Minibinder design against a DUF4329 domain-containing protein

A phenylalanine in one of the helices is the most distinctive residue of this site, which also takes in strands and loops of the target, a DUF4329 domain-containing protein from Rhodobacterales. All structures and outcomes here were computed, and none came from an assay.

Target sequence: MRMLGLLLGLLVLVSPVQASDAQVEALAKQLLRELQAKSIKGNREYCGLIGRRPDGSLVSTRVARGQKAQCRYPLPDPRTVVVASFHTHGAFLKRYDNEVPSLFDVLNDMTAQSDGYVSTPGGRFWHIDGETGTIRLLCGPKCLPWDPRYVDGATGFIAGKYTLQELKARQ

Starting binder, 71 residues: MEMTEEEFLEEFKEIVVKFLKKKNRRLNLEGVAKEKGYDLVDLAKEFRETLGPNPTDEDIEEFLKRKGLLD

A model of the two together, with the target as the first chain:
């Protein structure tokens, strides 16, 4: 038997994408955790990008201070490849329904062909898959620092996962 | 043929998402529109009727600002 089959097996076993995804998620979670208090207090979004340097290490941009429902991403270092976005959703507002990533959040990440991470006033932490448009609740509510005004179920049931089509139907 | 409400809405979303991506911006369009009392289909129809099918970036930004959807 030739050694080629073993090399293919090693390539499958060595999945750097999974390790890189876990590192990106951990960095996004830490950044969003640190931003929650001021985002909630000021009712402002904060946003940034996570890039990968040529040596494989991760770096975030500075964090931009946005407004209630918008944020202008900082320009990434041109020597990095952007691998994810992150942003907060400000303070809890019953009518605003900001406990779930918006459809535009998902569409933007799909257009960018990169993942997104979102923290919400209720302390939820979401992942947006930029390839499929699927969002998945990674933890929460009350996983990250959260707005004491948060009322569970105020905008109805919130699932732990939405496909793009399910999210469109929610609108 | 006339555009359906779904076609107006999908065109509006596609144009605005491309504009936001190009401008490196994040915007919760649905949330802001809901807060201001806009129906998204009506907004999409107004967008198309005002700007046509191929608006410039300046047209898009001006429309969104005029509606209070963008600062």
């Amino acid at each position: 038997m030739r050694m080629l089959g073993l090399l293919l097996g090693l390539l499958v076993l060595v999945s750097p994408v999974q390790a890189s995804d876990a590192q990106v998620e951990a960095l996004a979670k830490q950044l969003l955790r640190e931003l929650q208090a001021k985002s909630i207090k000021g009712n402002r979004e904060y946003c940034g990008l996570i890039g990968r340097r040529p040596d494989g290490s991760l770096v975030s941009t500075r964090v931009a201070r946005g407004q209630k429902a918008q944020c202008r991403y900082p320009l990434p270092d041109p020597r990095t490849v952007v691998v994810a976005s992150f942003h907060t959703h400000g303070a809890f507002l019953k009518r605003y329904d900001n406990e779930v990533p918006s459809l535009f959040d998902v569409l933007n990440d799909m257009t960018a062909q990169s993942d997104g991470y979102v923290s919400t006033p209720g302390g939820r932490f979401w992942h947006i898959d930029g390839e499929t448009g699927t969002i998945r609740l990674l933890c929460g509510p009350k996983c990250l620092p959260w707005d004491p005004r948060y009322v569970d179920g105020a905008t109805g049931f919130i699932a732990g996962k939405y496909t793009l089509q399910e999210l469109k139907a929610r609108q | 043929m006339e555009m359906t409400e779904e076609e107006f809405l999908e065109e509006f979303k596609e144009i605005v998402v491309k504009f936001l991506k190009k401008k490196n911006r994040r915007l919760n369009l649905e949330g802001v529109a809901k807060e201001k009392g806009y129906d998204l289909v009506d907004l999409a129809k107004e967008f198309r009727e005002t700007l046509g099918p191929n608006p410039t970036d300046e047209d898009i930004e001006e429309f969104l600002k005029r509606k209070g959807l963008l600062d």

Every replacement was made in the binder, and each variant was built on and compared with the best design up to that point, the current lead.

Variant 1. R25Q with R26I scored above the starting design and became the current lead. The start had no reliable placement on the target. Now, in the binder's strand, Q25 lay against target R72, while I26 made a backbone hydrogen bond with target C71 and packed against C71, Y73 and H87. Isoleucine suits both a strand and such ring-bearing neighbors, and removing two positive charges near R72 may also have helped.

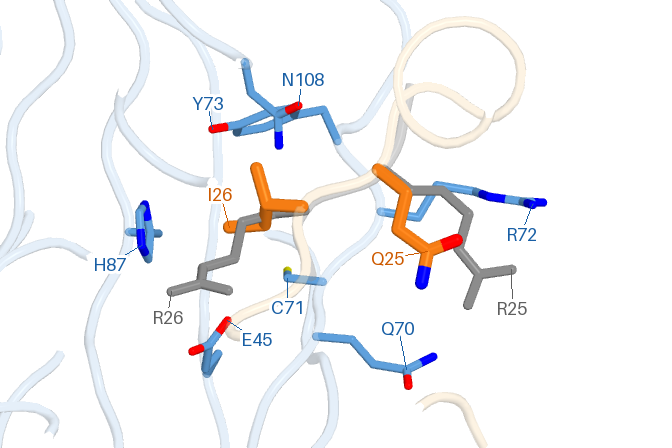
R26I and R25Q near target C71, R72, Y73 and H87, with old side chains gray, new ones orange and target residues blue. Only one of the repeated predictions is pictured each time, with dashes for its possible hydrogen bonds; the text goes by what most predictions agree on, which may be fewer bonds.

Variant 2. N28L and D71E were strongly disfavored by the calculation and were dropped. Binder loop residue N28 had hydrogen-bonded to target Y96, paired backbones with A69 and touched S102, while the binder's last residue, D71, had met target Q67 and Q70. No dependable pose remained. Leucine cannot make a side-chain hydrogen bond, which makes it the likelier cause.

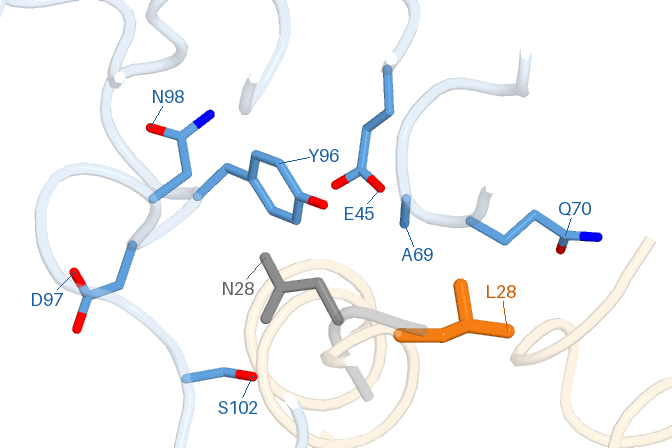
N28L laid onto the earlier pose, near target A69, Y96 and S102.

Variant 3. With L29V and D71Q the modelled interaction got stronger, and both were kept. In the binder's second helix, V29 packed on target F104 as leucine had. Binder Q71 added a hydrogen bond to target Q67, plausibly through its longer, neutral amide. Elsewhere, binder Q25 gained a hydrogen bond to target R72, though binder K23 lost its bond to R72 and E35 left target Y96.

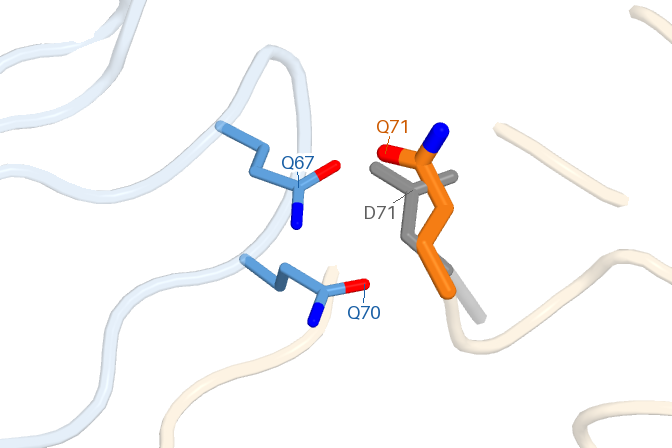
D71Q beside target Q67 and Q70.

Variant 4. The pair K21H and K22R was far superior by the score and was carried forward. Both lay in the binder's first helix, where H21 rested on target T111 and A112, like the lysine before it, and position 22 had no lasting contact either way. A compact ring may cover these small residues better than a flexible chain, but the contacts do not explain so large a gain.

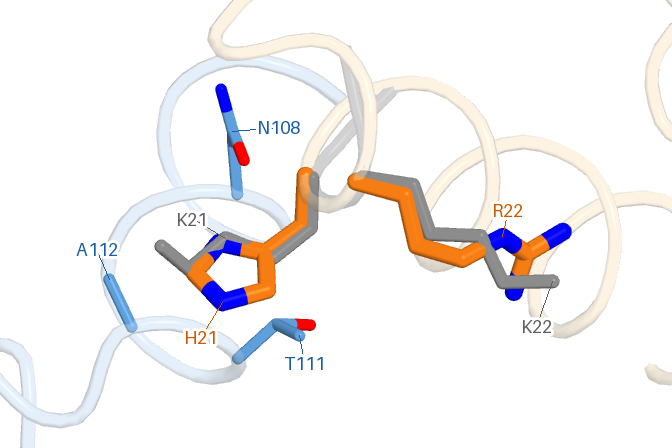
K21H and K22R, with target N108, T111 and A112.

Variant 5. Q25W plus E30K scored far below the current lead and was discarded. Binder Q25 had hydrogen-bonded to target R72 and N108, and E30 had only grazed target L103, F104 and Q171. The variant could not be placed with confidence. Tryptophan may have been too bulky for the strand position, or lysine unwelcome near the target's K168 and R170.

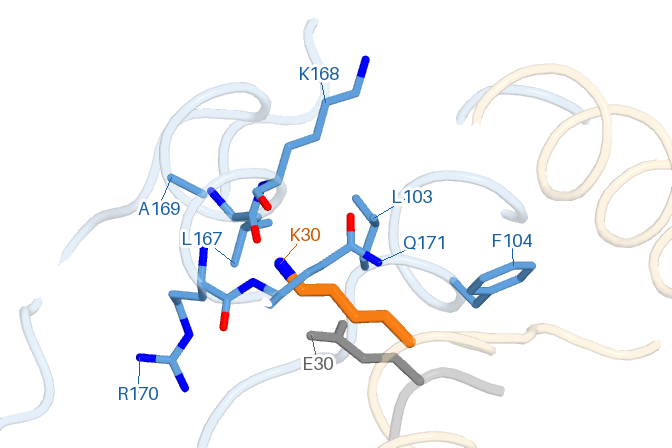
E30K laid onto the earlier pose, near target L103, F104 and Q171.

Variant 6. H21S and Q25S were computed to be highly unfavorable, so neither was retained. Where histidine had covered target T111 and A112, binder S21 only brushed T111. Binder S25 kept the backbone hydrogen bond to target N108 but lost the bond to R72. Serine was probably too short to fill one or both positions.

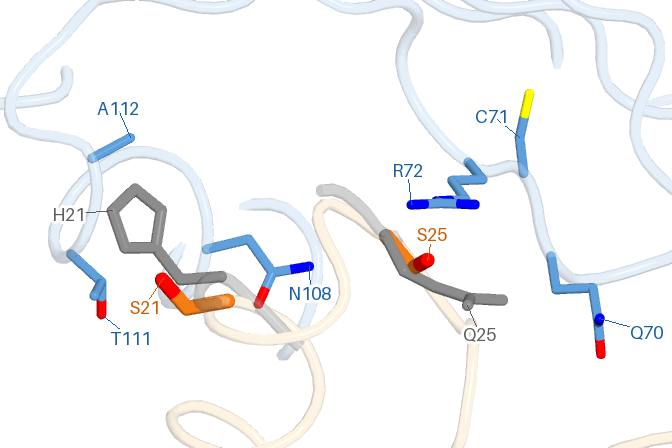
Q25S and H21S, with target R72, N108, T111 and A112.

Variant 7. E10D, N24Y and E35N made the modelled interaction much weaker, and the current lead stood. Binder E10 and E35 had formed salt bridges with target K168 and K68, respectively, and loop residue N24 had paired backbones with target Y73. No convincing pose survived. Aspartate has less reach, asparagine lacks the charge, and tyrosine may have crowded the loop, so any of them could have been responsible.

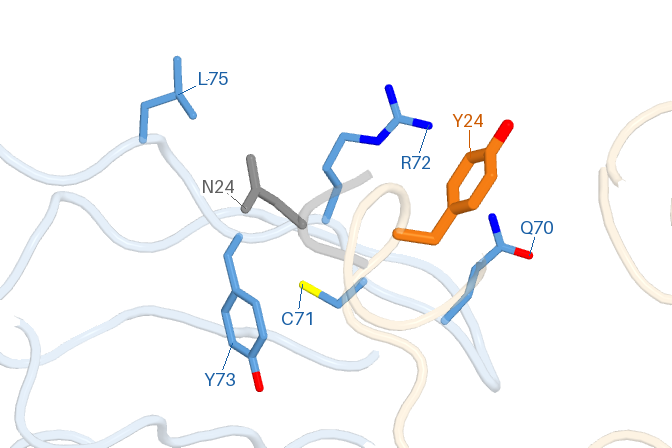
N24Y laid onto the earlier pose, beside target R72 and Y73.

Variant 8. The combination of I26V and L70Y was far inferior by the score and was set aside. Binder V26 retained target C71, Y73 and H87 but no longer reached N108. Near the binder's end, Y70 packed on target Q70 and hydrogen-bonded to R72, while binder Q25 switched its hydrogen bond from R72 to Q70. The smaller valine may have left a gap, or the tyrosine may have disturbed the neighboring contacts.

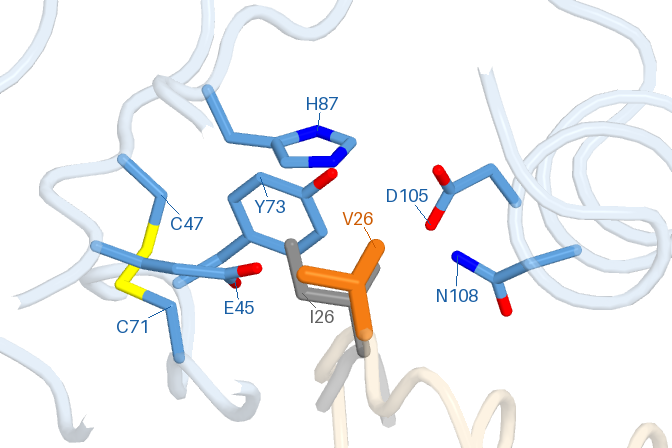
I26V among target C71, Y73, H87 and N108.

Variant 9. The calculation favored K13E, N24G and V32E, which together gave the next current lead. Binder E13 still packed on target F104 and L107, gave up L103 and Q171, and took over the salt bridge with K168 from binder E10. G24 preserved the backbone bond to target Y73. Whereas valine had hardly met target A69 and Y96, E32 packed on both, hydrogen-bonded to Y96 and formed a salt bridge with K68. Placing acids opposite the target's lysines probably contributed.

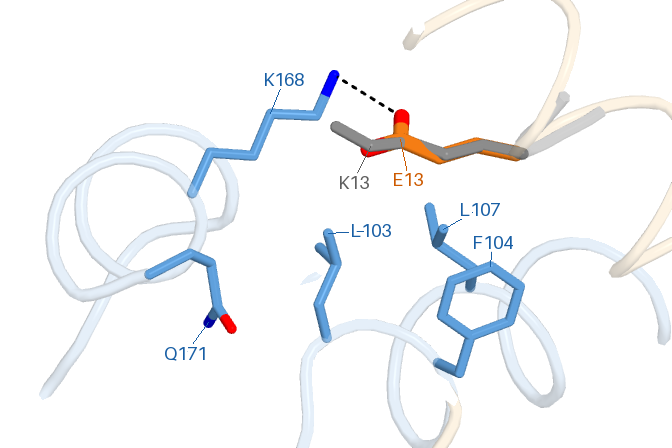
K13E near target F104, L107 and K168.

Variant 10. N28L, this time with E35Q, scored far lower and was not adopted. Binder N28 had bonded to target A69 and Y96, and E35 had held a salt bridge with target K68 and packed on Y96. The new model gave no trustworthy pose. Both variants containing L28 had now lost their pose, as had both that neutralized E35, although neither change was tested alone.

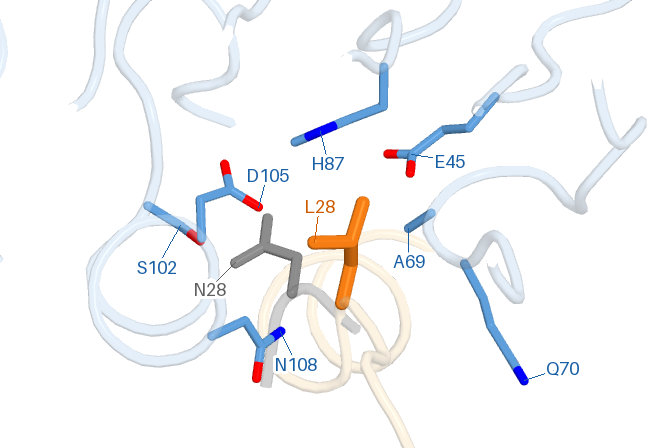
N28L, with target A69, Q70 and S102.

Variant 11. F12Q with I26S was computed to be very unfavorable and was dropped. Binder F12 had only skimmed target F104, and Q12 made no regular contact. S26 kept its backbone pairing and found a hydrogen bond to target E45, but lost H87. Binder E13 also left target L107 and ceded K168 to E10. The new polar bond apparently could not make up for lost nonpolar bulk, and removing F12 may have loosened the binder's own fold.

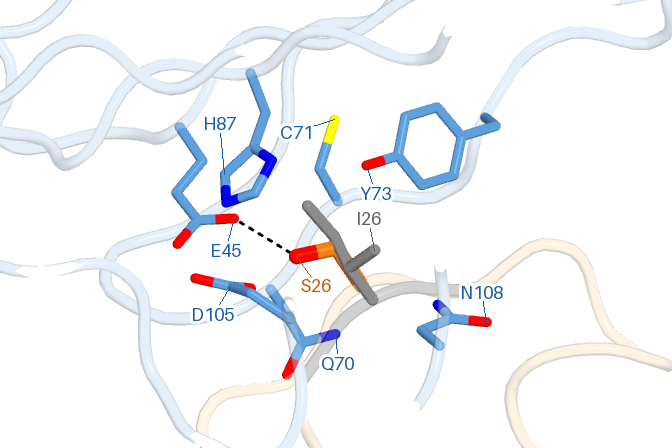
I26S among target E45, C71, Y73 and H87.

Variant 12. The modelled interaction weakened sharply with G24V, Q25E and V29D, and none was kept. Binder G24 and Q25 had been hydrogen-bonded along target C71 to Y73, and V29 had packed on target F104. The placement became uncertain. Aspartate against an aromatic face is a poor match, and a branched valine may not suit the loop at 24, but the three effects could not be separated.

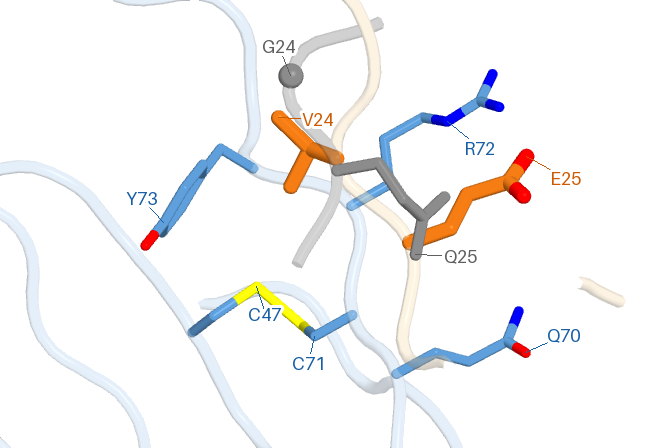
Q25E and G24V laid onto the earlier pose, near target C71, R72 and Y73.

Variant 13. V16T and V17M, in the binder's first helix, were heavily disfavored and left the current lead unchanged. T16 still touched target F104, though it brought a hydroxyl to a nonpolar surface. V17 had packed on target F104, L107 and N108, whereas M17 met only L107. Binder E13 also lost target L107, and E30 lost L103, suggesting that the binder sat less snugly on this target helix.

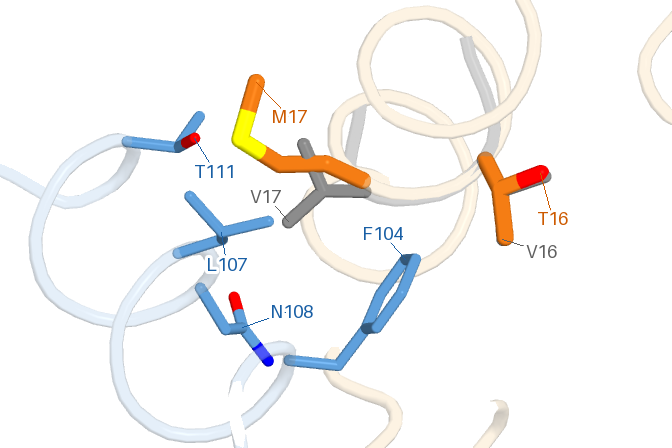
V17M and V16T, with target F104, L107 and N108.

Variant 14. V17L, E30L and E32Y together scored far below the current lead and were discarded. Binder V17 had nestled against target F104, L107 and N108, E30 had hydrogen-bonded to the backbone of target L103, and E32 had engaged target K68 and Y96. No firm pose was found. Tyrosine could not replace the salt bridge, and leucine, like methionine, may have been too large at 17.

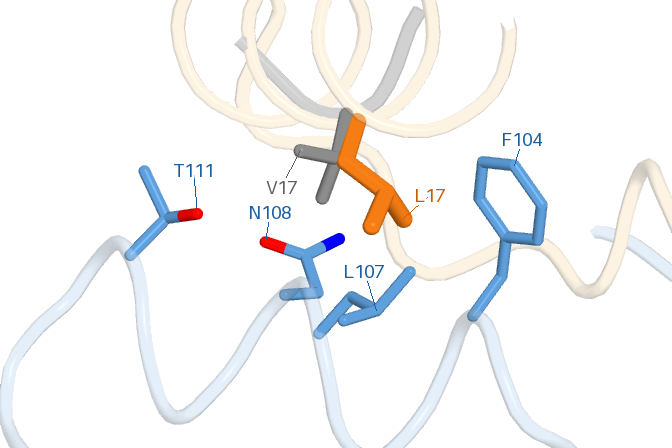
V17L laid onto the earlier pose, near target F104, L107 and N108.

Variant 15. Q25I, E30Y and D59Q were superior by the score and were carried forward. Binder I25 traded the hydrogen bonds of glutamine for packing on target R72. Y30 gave up target S102 and the bond to L103 but packed on L103, F104 and Q171, a surface suited to an aromatic ring. Position 59 stayed clear of the target. Binder I26 added target D105 and N108, and K23 regained its backbone bond to R72, so closer packing may have outweighed the lost hydrogen bonds.

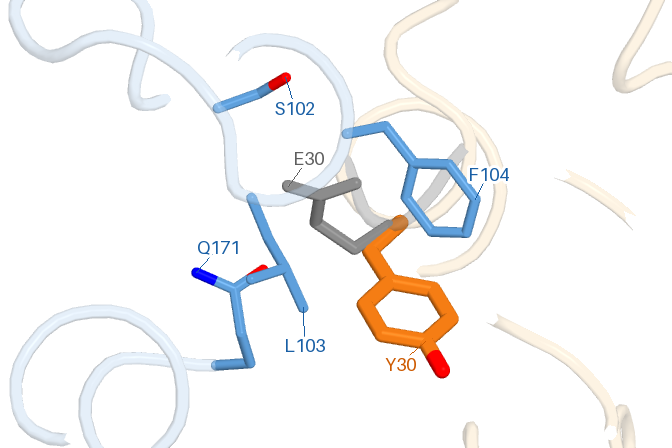
E30Y beside target S102, L103, F104 and Q171.

Variant 16. K23E with N28D scored about level with the current lead, which stayed in place. Binder E23 added a salt bridge with target R72, and I25 gained a backbone bond to target N108, without a net benefit. Binder D28 reproduced the contacts of asparagine with target A69, Y96 and S102, consistent with this position suiting a small hydrogen-bonding side chain.

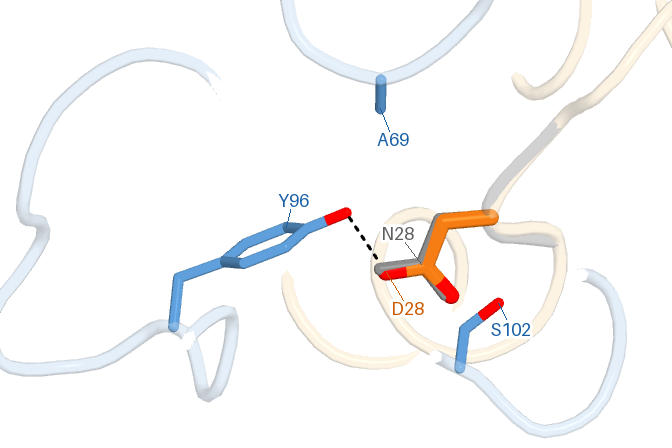
N28D among target A69, Y96 and S102.

The best design overall was variant 15, which scored far above the start and had a confidently predicted interface.

Final sequence: MEMTEEEFLEEFEEIVVKFLHRKGIILNVYGEAKEKGYDLVDLAKEFRETLGPNPTDEQIEEFLKRKGLLQ

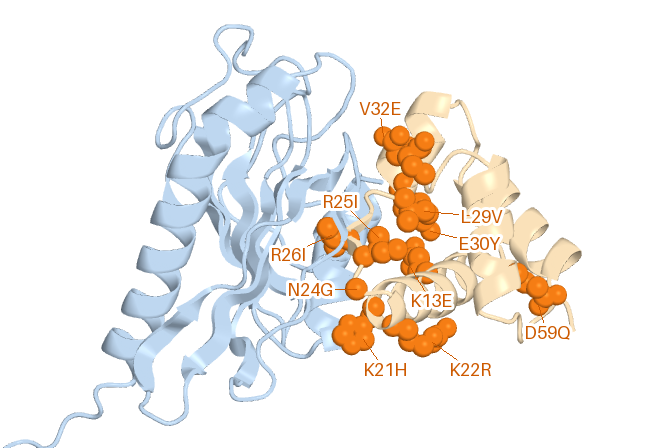
The final complex, with the target pale blue, the binder pale orange and side chains that differ from the start as orange spheres.

The predictions favored a binder that paired its backbone with target A69, C71 and Y73, through positions 28, 26 and 24. Isoleucine suited 26, against target C71, Y73 and H87, while variants with valine or serine there scored far lower. Position 25 accepted glutamine or isoleucine beside target R72, 24 accepted glycine or asparagine, and 28 accepted asparagine or aspartate facing target Y96.

Around target L103, F104 and L107, the calculation favored close nonpolar packing, with valines at binder positions 16, 17 and 29 and tyrosine at 30. It also favored designs with histidine at 21 over target T111 and A112, glutamates at 32 and 35 opposite target K68, and glutamine at 71 beside target Q67 and Q70.

The changes to avoid, by these predictions, were larger side chains at 17 or 24, serine at 21, 25 or 26, tryptophan at 25, leucine at 28, polar residues at 16 or 29, and loss of the acids facing target K68. Each was tested alongside other replacements, so these preferences remained inferences.